The starting design is an 89-residue minibinder that lays two helices against a MobC family plasmid mobilization relaxosome protein from Sphingobacterium.

Target sequence: MRIKIMKDKHISLRLDEIEYNRIIKLATIANMSVSNYLRKAALSKEIKPRFSVHEKAYFQNLSAIGNNINQLSKYYNSKNGIVDDLTHQRLLNTLDHLDNLVNKLLDHGS

Starting design: DDIDIDLDDDDDDDDDDIEIIILMLKLIMTAFKLKKRINKLKKQFNKVYKKGKKNPKAMKGKQTKLMKKLKALDDDIIELLTKFIDLNN

Modelled complex:
């Protein structure tokens, strides 16, 4: 007989009628108790927050912004004076994109 | 009214939940600090640009310093995103 960790912890959750009926049906289809079904779903699969749906998009956006910053840095370093109006506007737009990204993080991190 | 389902769980997870909440609050405060840095940097780039139209040579050193600050800001935002993703995984 192997020693196993006992399941002696308790949690409760409240469901509306639609959620309840759907969870009962899913557990029945899986041939599991509701408690076992919920435990396996929570532990066996990585549940990604809403934030994680956009995880790849956030990194792609940051990569594109970083490339813009590197291009702007090269232009600023090569100029023998002040940059032109177009380059200045690209710089401001890049800062606006950074601000928008931080706003999206704050919205998802709440 | 809601339907209640009891799952076996208890207070052992409370300390971990509190730590996660504290970490999340620290990341949110960092994000607000980064937004302030973004706005300050926008104002500084605009100021140097306007003055640089009149005196380009005098403003080149200031543009280079601001560009270094922008690169550092970008690095700090990458770090913030990574910590948010790590905390949610």
């Amino acid at each position: 007989m192997r020693i196993k960790i006992m399941k002696d912890k308790h949690i409760s959750l409240r469901l509306d009628e639609i959620e309840y009926n759907r969870i009962i049906k899913l557990a029945t289809i899986a041939n599991m108790s509701v408690s076992n079904y919920l435990r396996k779903a929570a532990l066996s699969k990585e549940i990604k927050p809403r934030f994680s749906v956009h995880e790849k998009a956030y990194f792609q956006n940051l990569s594109a912004i970083g490339n813009n910053i590197n291009q702007l840095s090269k232009y600023y370093n090569s100029k023998n004076g002040i940059v032109d109006d177009l380059t200045h506007q690209r710089l401001l737009n890049t800062l606006d994109h950074l601000d928008n990204l931080v706003n999206k993080l704050l919205d998802h991190g709440s | 009214d809601d339907i209640d389902i009891d799952l076996d769980d208890d207070d052992d997870d409370d300390d971990d939940d509190i730590e996660i909440i504290i970490l999340m609050l620290k990341l949110i405060m960092t994000a607000f600090k980064l937004k302030k840095r973004i706005n300050k940097l926008k104002k500084q780039f605009n100021k140097v640009y306007k003055k640089g139209k009149k005196n380009p040579k005098a403003m080149k050193g200031k543009q280079t310093k601001l560009m270094k600050k922008l690169k550092a800001l970008d690095d700090d935002i990458i770090e913030l995103l990574t910590k948010f993703i790590d905390l949610n995984n």

All structures and effects on binding described here come from computation, not experiment.

The binder's first helix follows the target from D85 to L106, mixing hydrophobic packing with salt bridges. The second runs back along the target from G81 to F51. A short N-terminal strand also pairs with the target backbone around L13. Substitutions are in the binder, and each mutant is compared with its parent, the best design so far.

## Mutant 1: D4Q/L81V

D4Q/L81V leaves predicted binding essentially unchanged. Binder V81 keeps target L62 but no longer reaches Y58, F59 or L105. Binder Q4 lets go of target R14, and nearby strand pairing loosens. The contacts do not explain why these losses cost so little.

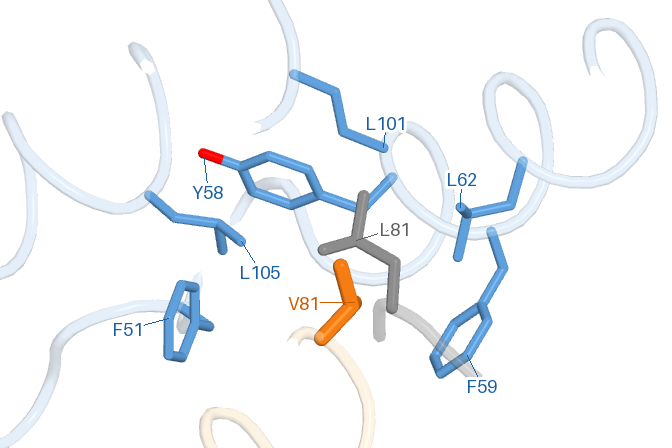
L81V among target F51, Y58, F59, L62 and L105, with the old side chain gray, the new one orange and target residues blue. Each close-up shows one of several predicted models, with close polar atoms joined by dashes; the text goes by what most predictions agree on, which may be fewer bonds.

## Mutant 2: I5W/D8L/L41F

With I5W/D8L/L41F, the modelled interaction gets much weaker. Binder I5 pairs with target L13 and rests against L15, Y20 and V34; tryptophan keeps none of this, perhaps because it is too bulky. The binder shifts, its position 8 leaves target H10, and its F41 adds target L91.

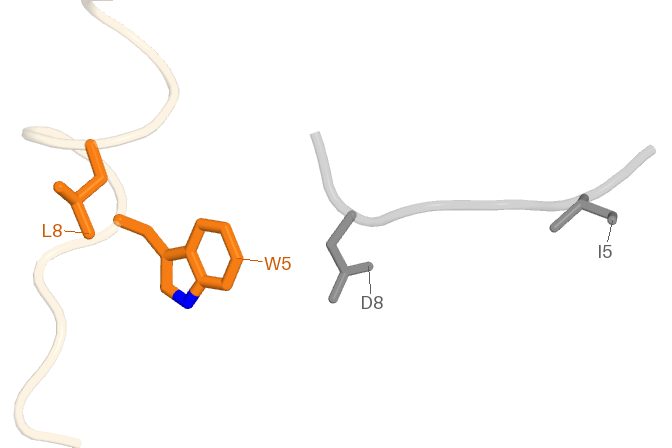
I5W and D8L, with the old binder overlaid on the new pose.

## Mutant 3: L7I/I78A/I85P

L7I/I78A/I85P is inferior by the score. Binder A78 only grazes target L62, and binder P85 gives up target F51, E55 and F59. Proline may also disturb the helix. Binder I7 still pairs with target I11 but loses the hydrogen bond to H10.

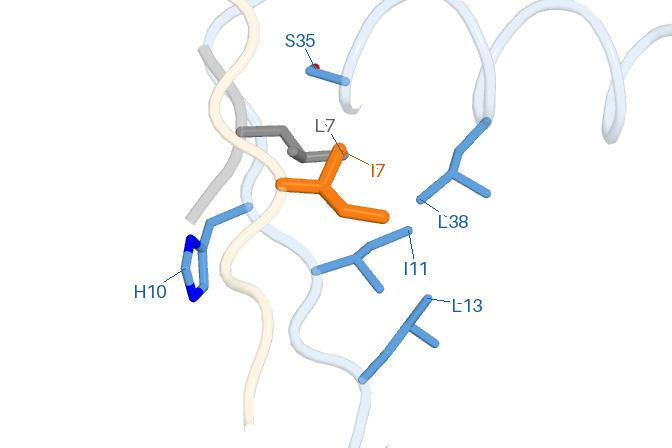
L7I beside target H10, I11, L13, S35 and L38.

## Mutant 4: L73Y/D74E/F84Y

Predicted affinity is about the same for L73Y/D74E/F84Y. In a shifted pose, the binder's longer E74 hydrogen-bonds to the target backbone at G66. Binder Y84 keeps target F51 and adds L105, while binder Y73 finds no lasting partner.

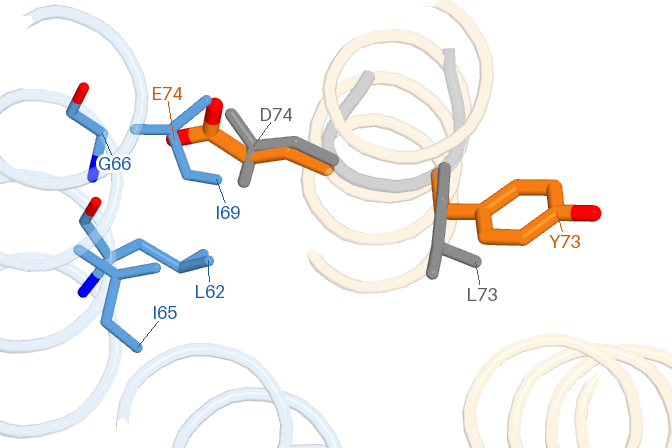
D74E and L73Y with target L62, I65, G66 and I69.

## Mutant 5: D6V/I38K/G52Y

D6V/I38K/G52Y is predicted to destabilize the complex severely. The mutant cannot be placed reliably, so its contacts are unknown. The parent's I38 sits against target L95, L98 and D99, and burying a charge beside those leucines is one plausible cause.

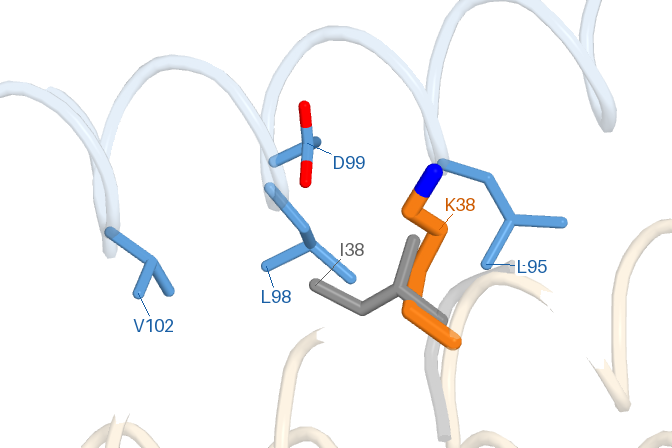
I38K overlaid on the parent's pose, near target L95, L98, D99 and V102.

## Mutant 6: D74I/I78L/N89R

D74I/I78L/N89R is roughly level with the parent by the score. Binder I74 adds target L62 and L98, binder L78 adds target F59, and binder R89 holds nothing steadily. Losses elsewhere, including binder L81 against target L62, may cancel the extra hydrophobic packing.

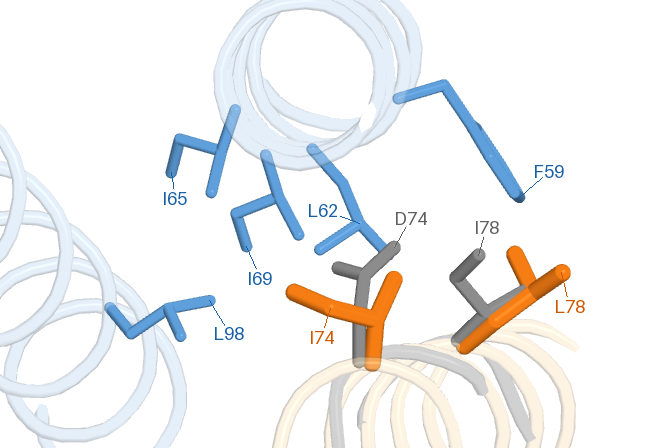
D74I and I78L with target F59, L62, I69 and L98.

## Mutant 7: D2S/M67Y

D2S/M67Y reduces predicted binding. Locally both gain: binder S2 hydrogen-bonds to target R14, and binder Y67 adds target L91 to L72, S73 and Y76. However, the pose moves, and binder F45 and P56 lose target Y76 and G81, respectively. A rigid ring may fit less easily here than flexible methionine.

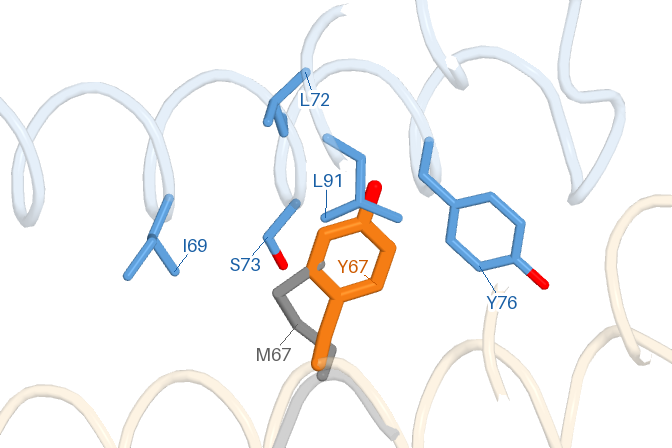
M67Y among target L72, S73, Y76 and L91.

## Mutant 8: K35Y/L81M

Predicted affinity is far lower with K35Y/L81M. Binder K35 forms a salt bridge with target D99 and a hydrogen bond with N103, whereas tyrosine merely lies against them. Binder M81 loses target F59, and binder L7 no longer pairs with target I11. Since V81 sheds more packing in mutant 1 at little cost, position 35 is the likelier cause.

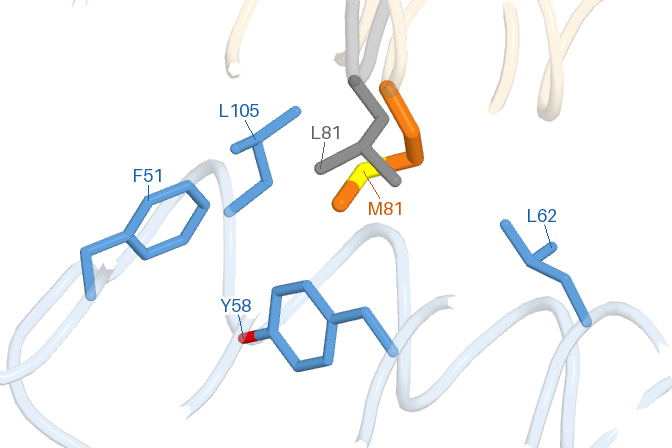
L81M with target F51, Y58, L62 and L105.

## Mutant 9: I5V/M59Q

I5V/M59Q improves predicted binding and replaces the starting design as the parent. The binder's smaller V5 keeps the pairing with target L13 and the packing against L15 and Y20, but loses V34. Neither residue at binder position 59 holds the target. A salt bridge forms between binder D17 and target K40, while that between binder K53 and target D85 breaks. These contacts do not clearly explain the gain.

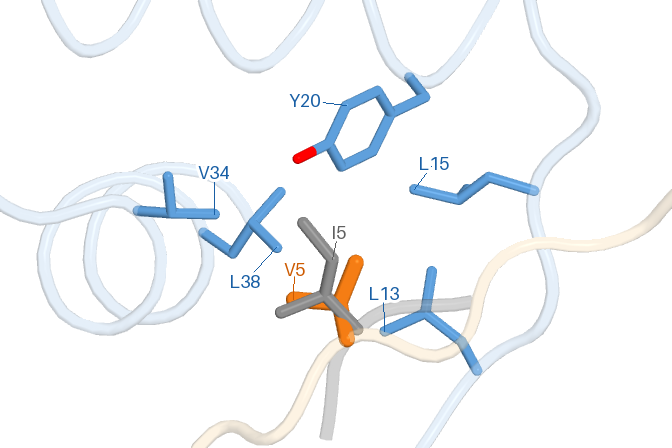
I5V beside target L13, L15, Y20 and V34.

## Mutant 10: D6F/F84S

The modelled interaction gets weaker with D6F/F84S. Binder F6 trades a hydrogen bond to target H10 for packing against S12. The parent's F84 covers target L105 and G109, but small, polar serine only brushes L105, probably leaving hydrophobic surface exposed.

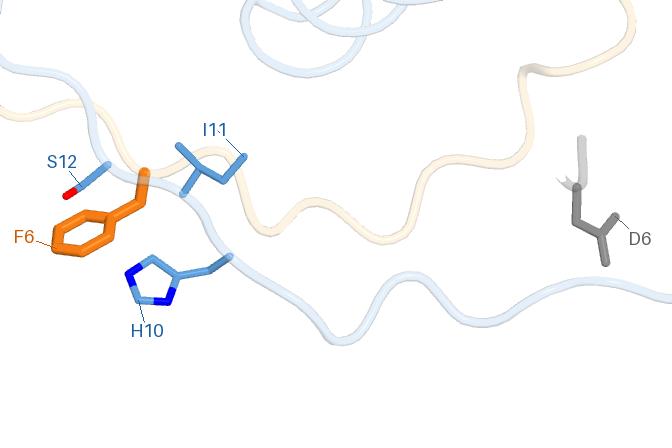
D6F near target H10, I11 and S12.

## Mutant 11: K35Q/G52S/D74H

K35Q/G52S/D74H is predicted to stabilize the complex and becomes the parent. Where binder D74 meets only target I69, histidine packs against L62, I65, G66 and I69 and hydrogen-bonds to the backbone of L62 and G66. Glycine leaves room and accessible backbone, which may suit a polar ring.

Binder Q35 hydrogen-bonds to target D99 and N103 without needing a charge, and binder S52 just skims target G81. The salt bridge from binder K53 to target D85 also returns. Position 74 changes its contacts most, but its contribution is not isolated.

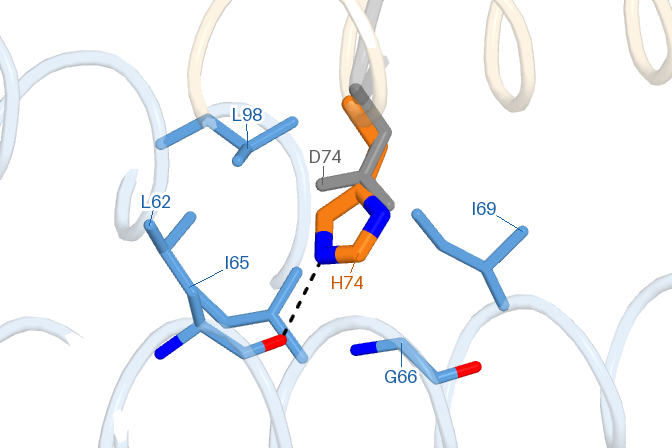
D74H among target L62, I65, G66 and I69.

## Mutant 12: D6I/A31G/T64A

D6I/A31G/T64A makes no clear difference to predicted affinity. Binder G31 loses most of alanine's contact with target L106. Binder positions 6 and 64 hardly engage the target before or after, so there seems little to lose.

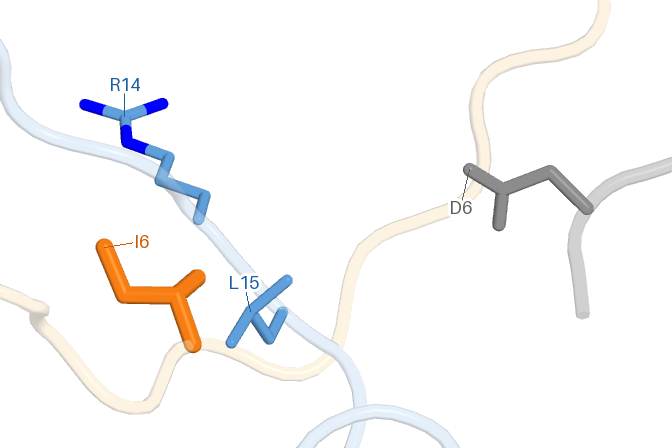
D6I with target R14 and L15.

## Mutant 13: L7I/Q63A/F84A

By the score, L7I/Q63A/F84A is inferior to the parent. Binder A63 loses glutamine's packing against target Y76 and its hydrogen bond to the G81 backbone. As the pose shifts, binder A84 still meets target F51, but binder I85 no longer does. Binder position 7 is unengaged either way, which points toward the two truncations.

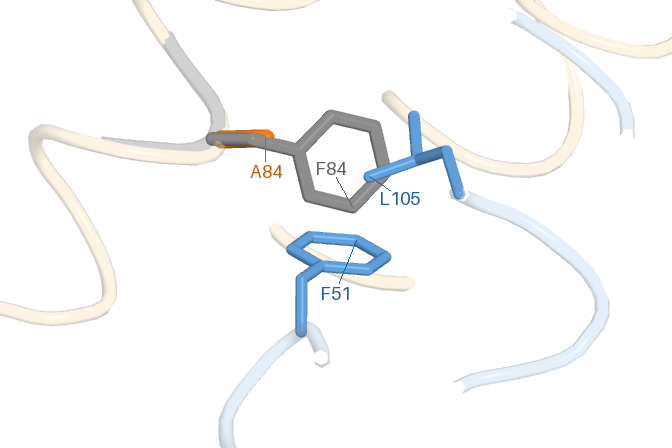
F84A beside target F51 and L105.

## Mutant 14: Y49L/H74L

Y49L/H74L lowers predicted affinity. Binder L49 keeps target V83 and H88 but lacks tyrosine's hydrogen bond to D85. Binder L74 retains only target I69, losing the bonds to the backbone. Both changes remove a hydrogen-bonding ring, and either could account for the drop.

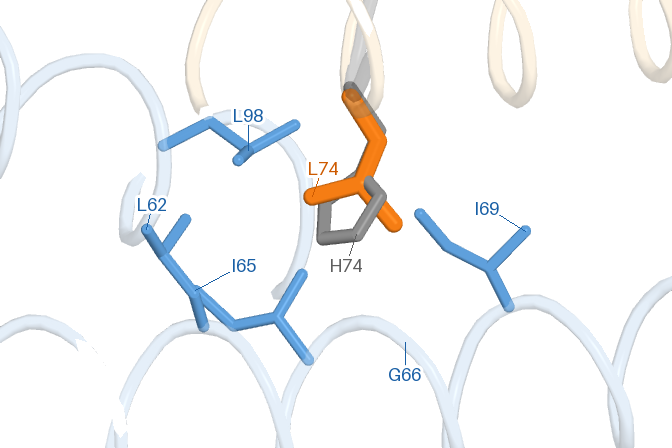
H74L among target L62, I65, G66 and I69.

## Mutant 15: F32Y/K60R

Predicted binding is effectively unchanged by F32Y/K60R. Both substitutions are conservative: binder Y32 stays on target L106, and binder R60 stays on target N80, adding a hydrogen bond with no evident benefit.

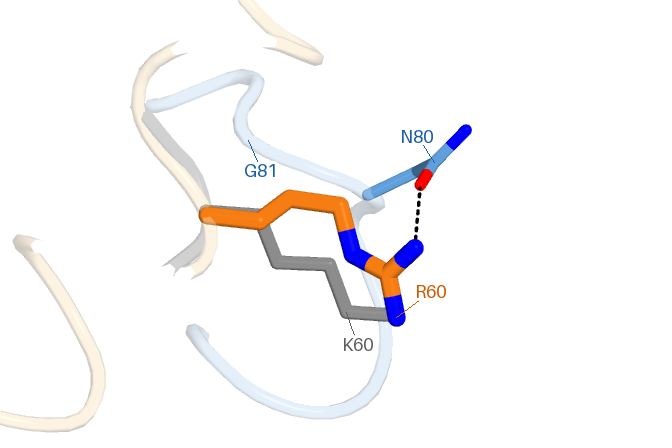
K60R near target N80 and G81.

## Mutant 16: D6I/M29V

The modelled interaction holds about steady with D6I/M29V. Binder I6 makes only glancing contact with target I11, and binder position 29 has no regular partner as methionine or valine. The parent is retained.

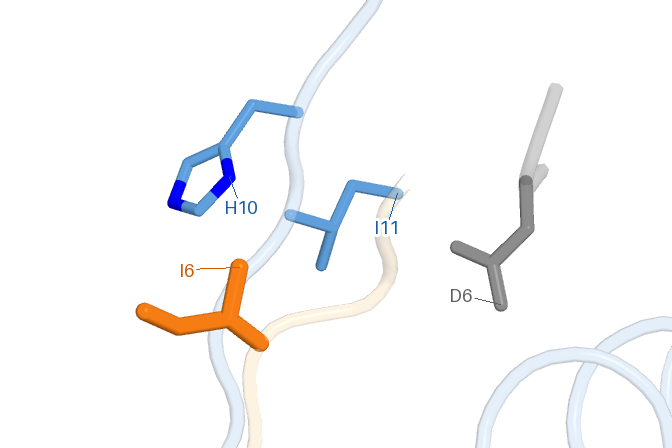
D6I beside target H10 and I11.

## The resulting design

The best design is mutant 11, which carries I5V/K35Q/G52S/M59Q/D74H relative to the start. Its predicted binding is greatly improved over the starting design, and its interface is modelled with confidence.

Final sequence: DDIDVDLDDDDDDDDDDIEIIILMLKLIMTAFKLQKRINKLKKQFNKVYKKSKKNPKAQKGKQTKLMKKLKALHDDIIELLTKFIDLNN

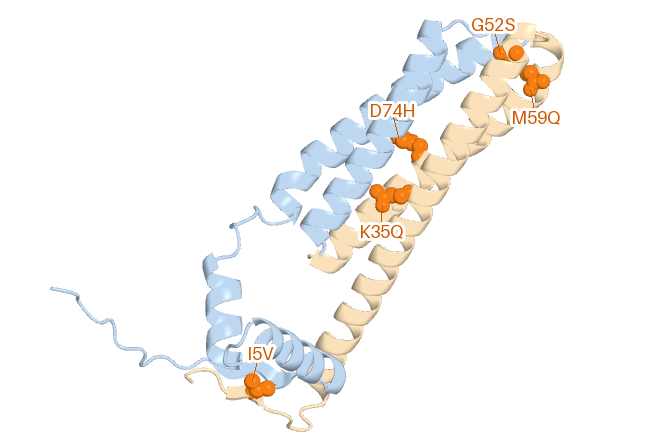
The final complex, with the target pale blue, the binder pale orange and side chains that differ from the start as orange spheres.

## What the target wants

The predictions favor two helices with a continuous hydrophobic face. Binder I38, L41, L70 and I77 cover the target patch of L95, L98 and V102; binder F45 and M67 meet target Y76; and binder I78, L81, F84 and I85 cover the target from F51 to L62. An aromatic residue appears preferable at binder position 84.

Around this core, they favor hydrogen-bonding side chains: binder H74 at the target's L62 and G66 backbone, binder Q35 at target D99 and N103, binder Y49 at target D85, and binder Q63 at target G81. On the binder's strand, position 5 suits a compact, branched residue.

The predictions disfavor mutants with bulky rings at binder positions 5, 35 or 67, a charge at 38, proline at 85, small residues at 63, 78 or 84, or leucines at 49 and 74. Each of these comes alongside other substitutions, so the preference at any single position remains an inference.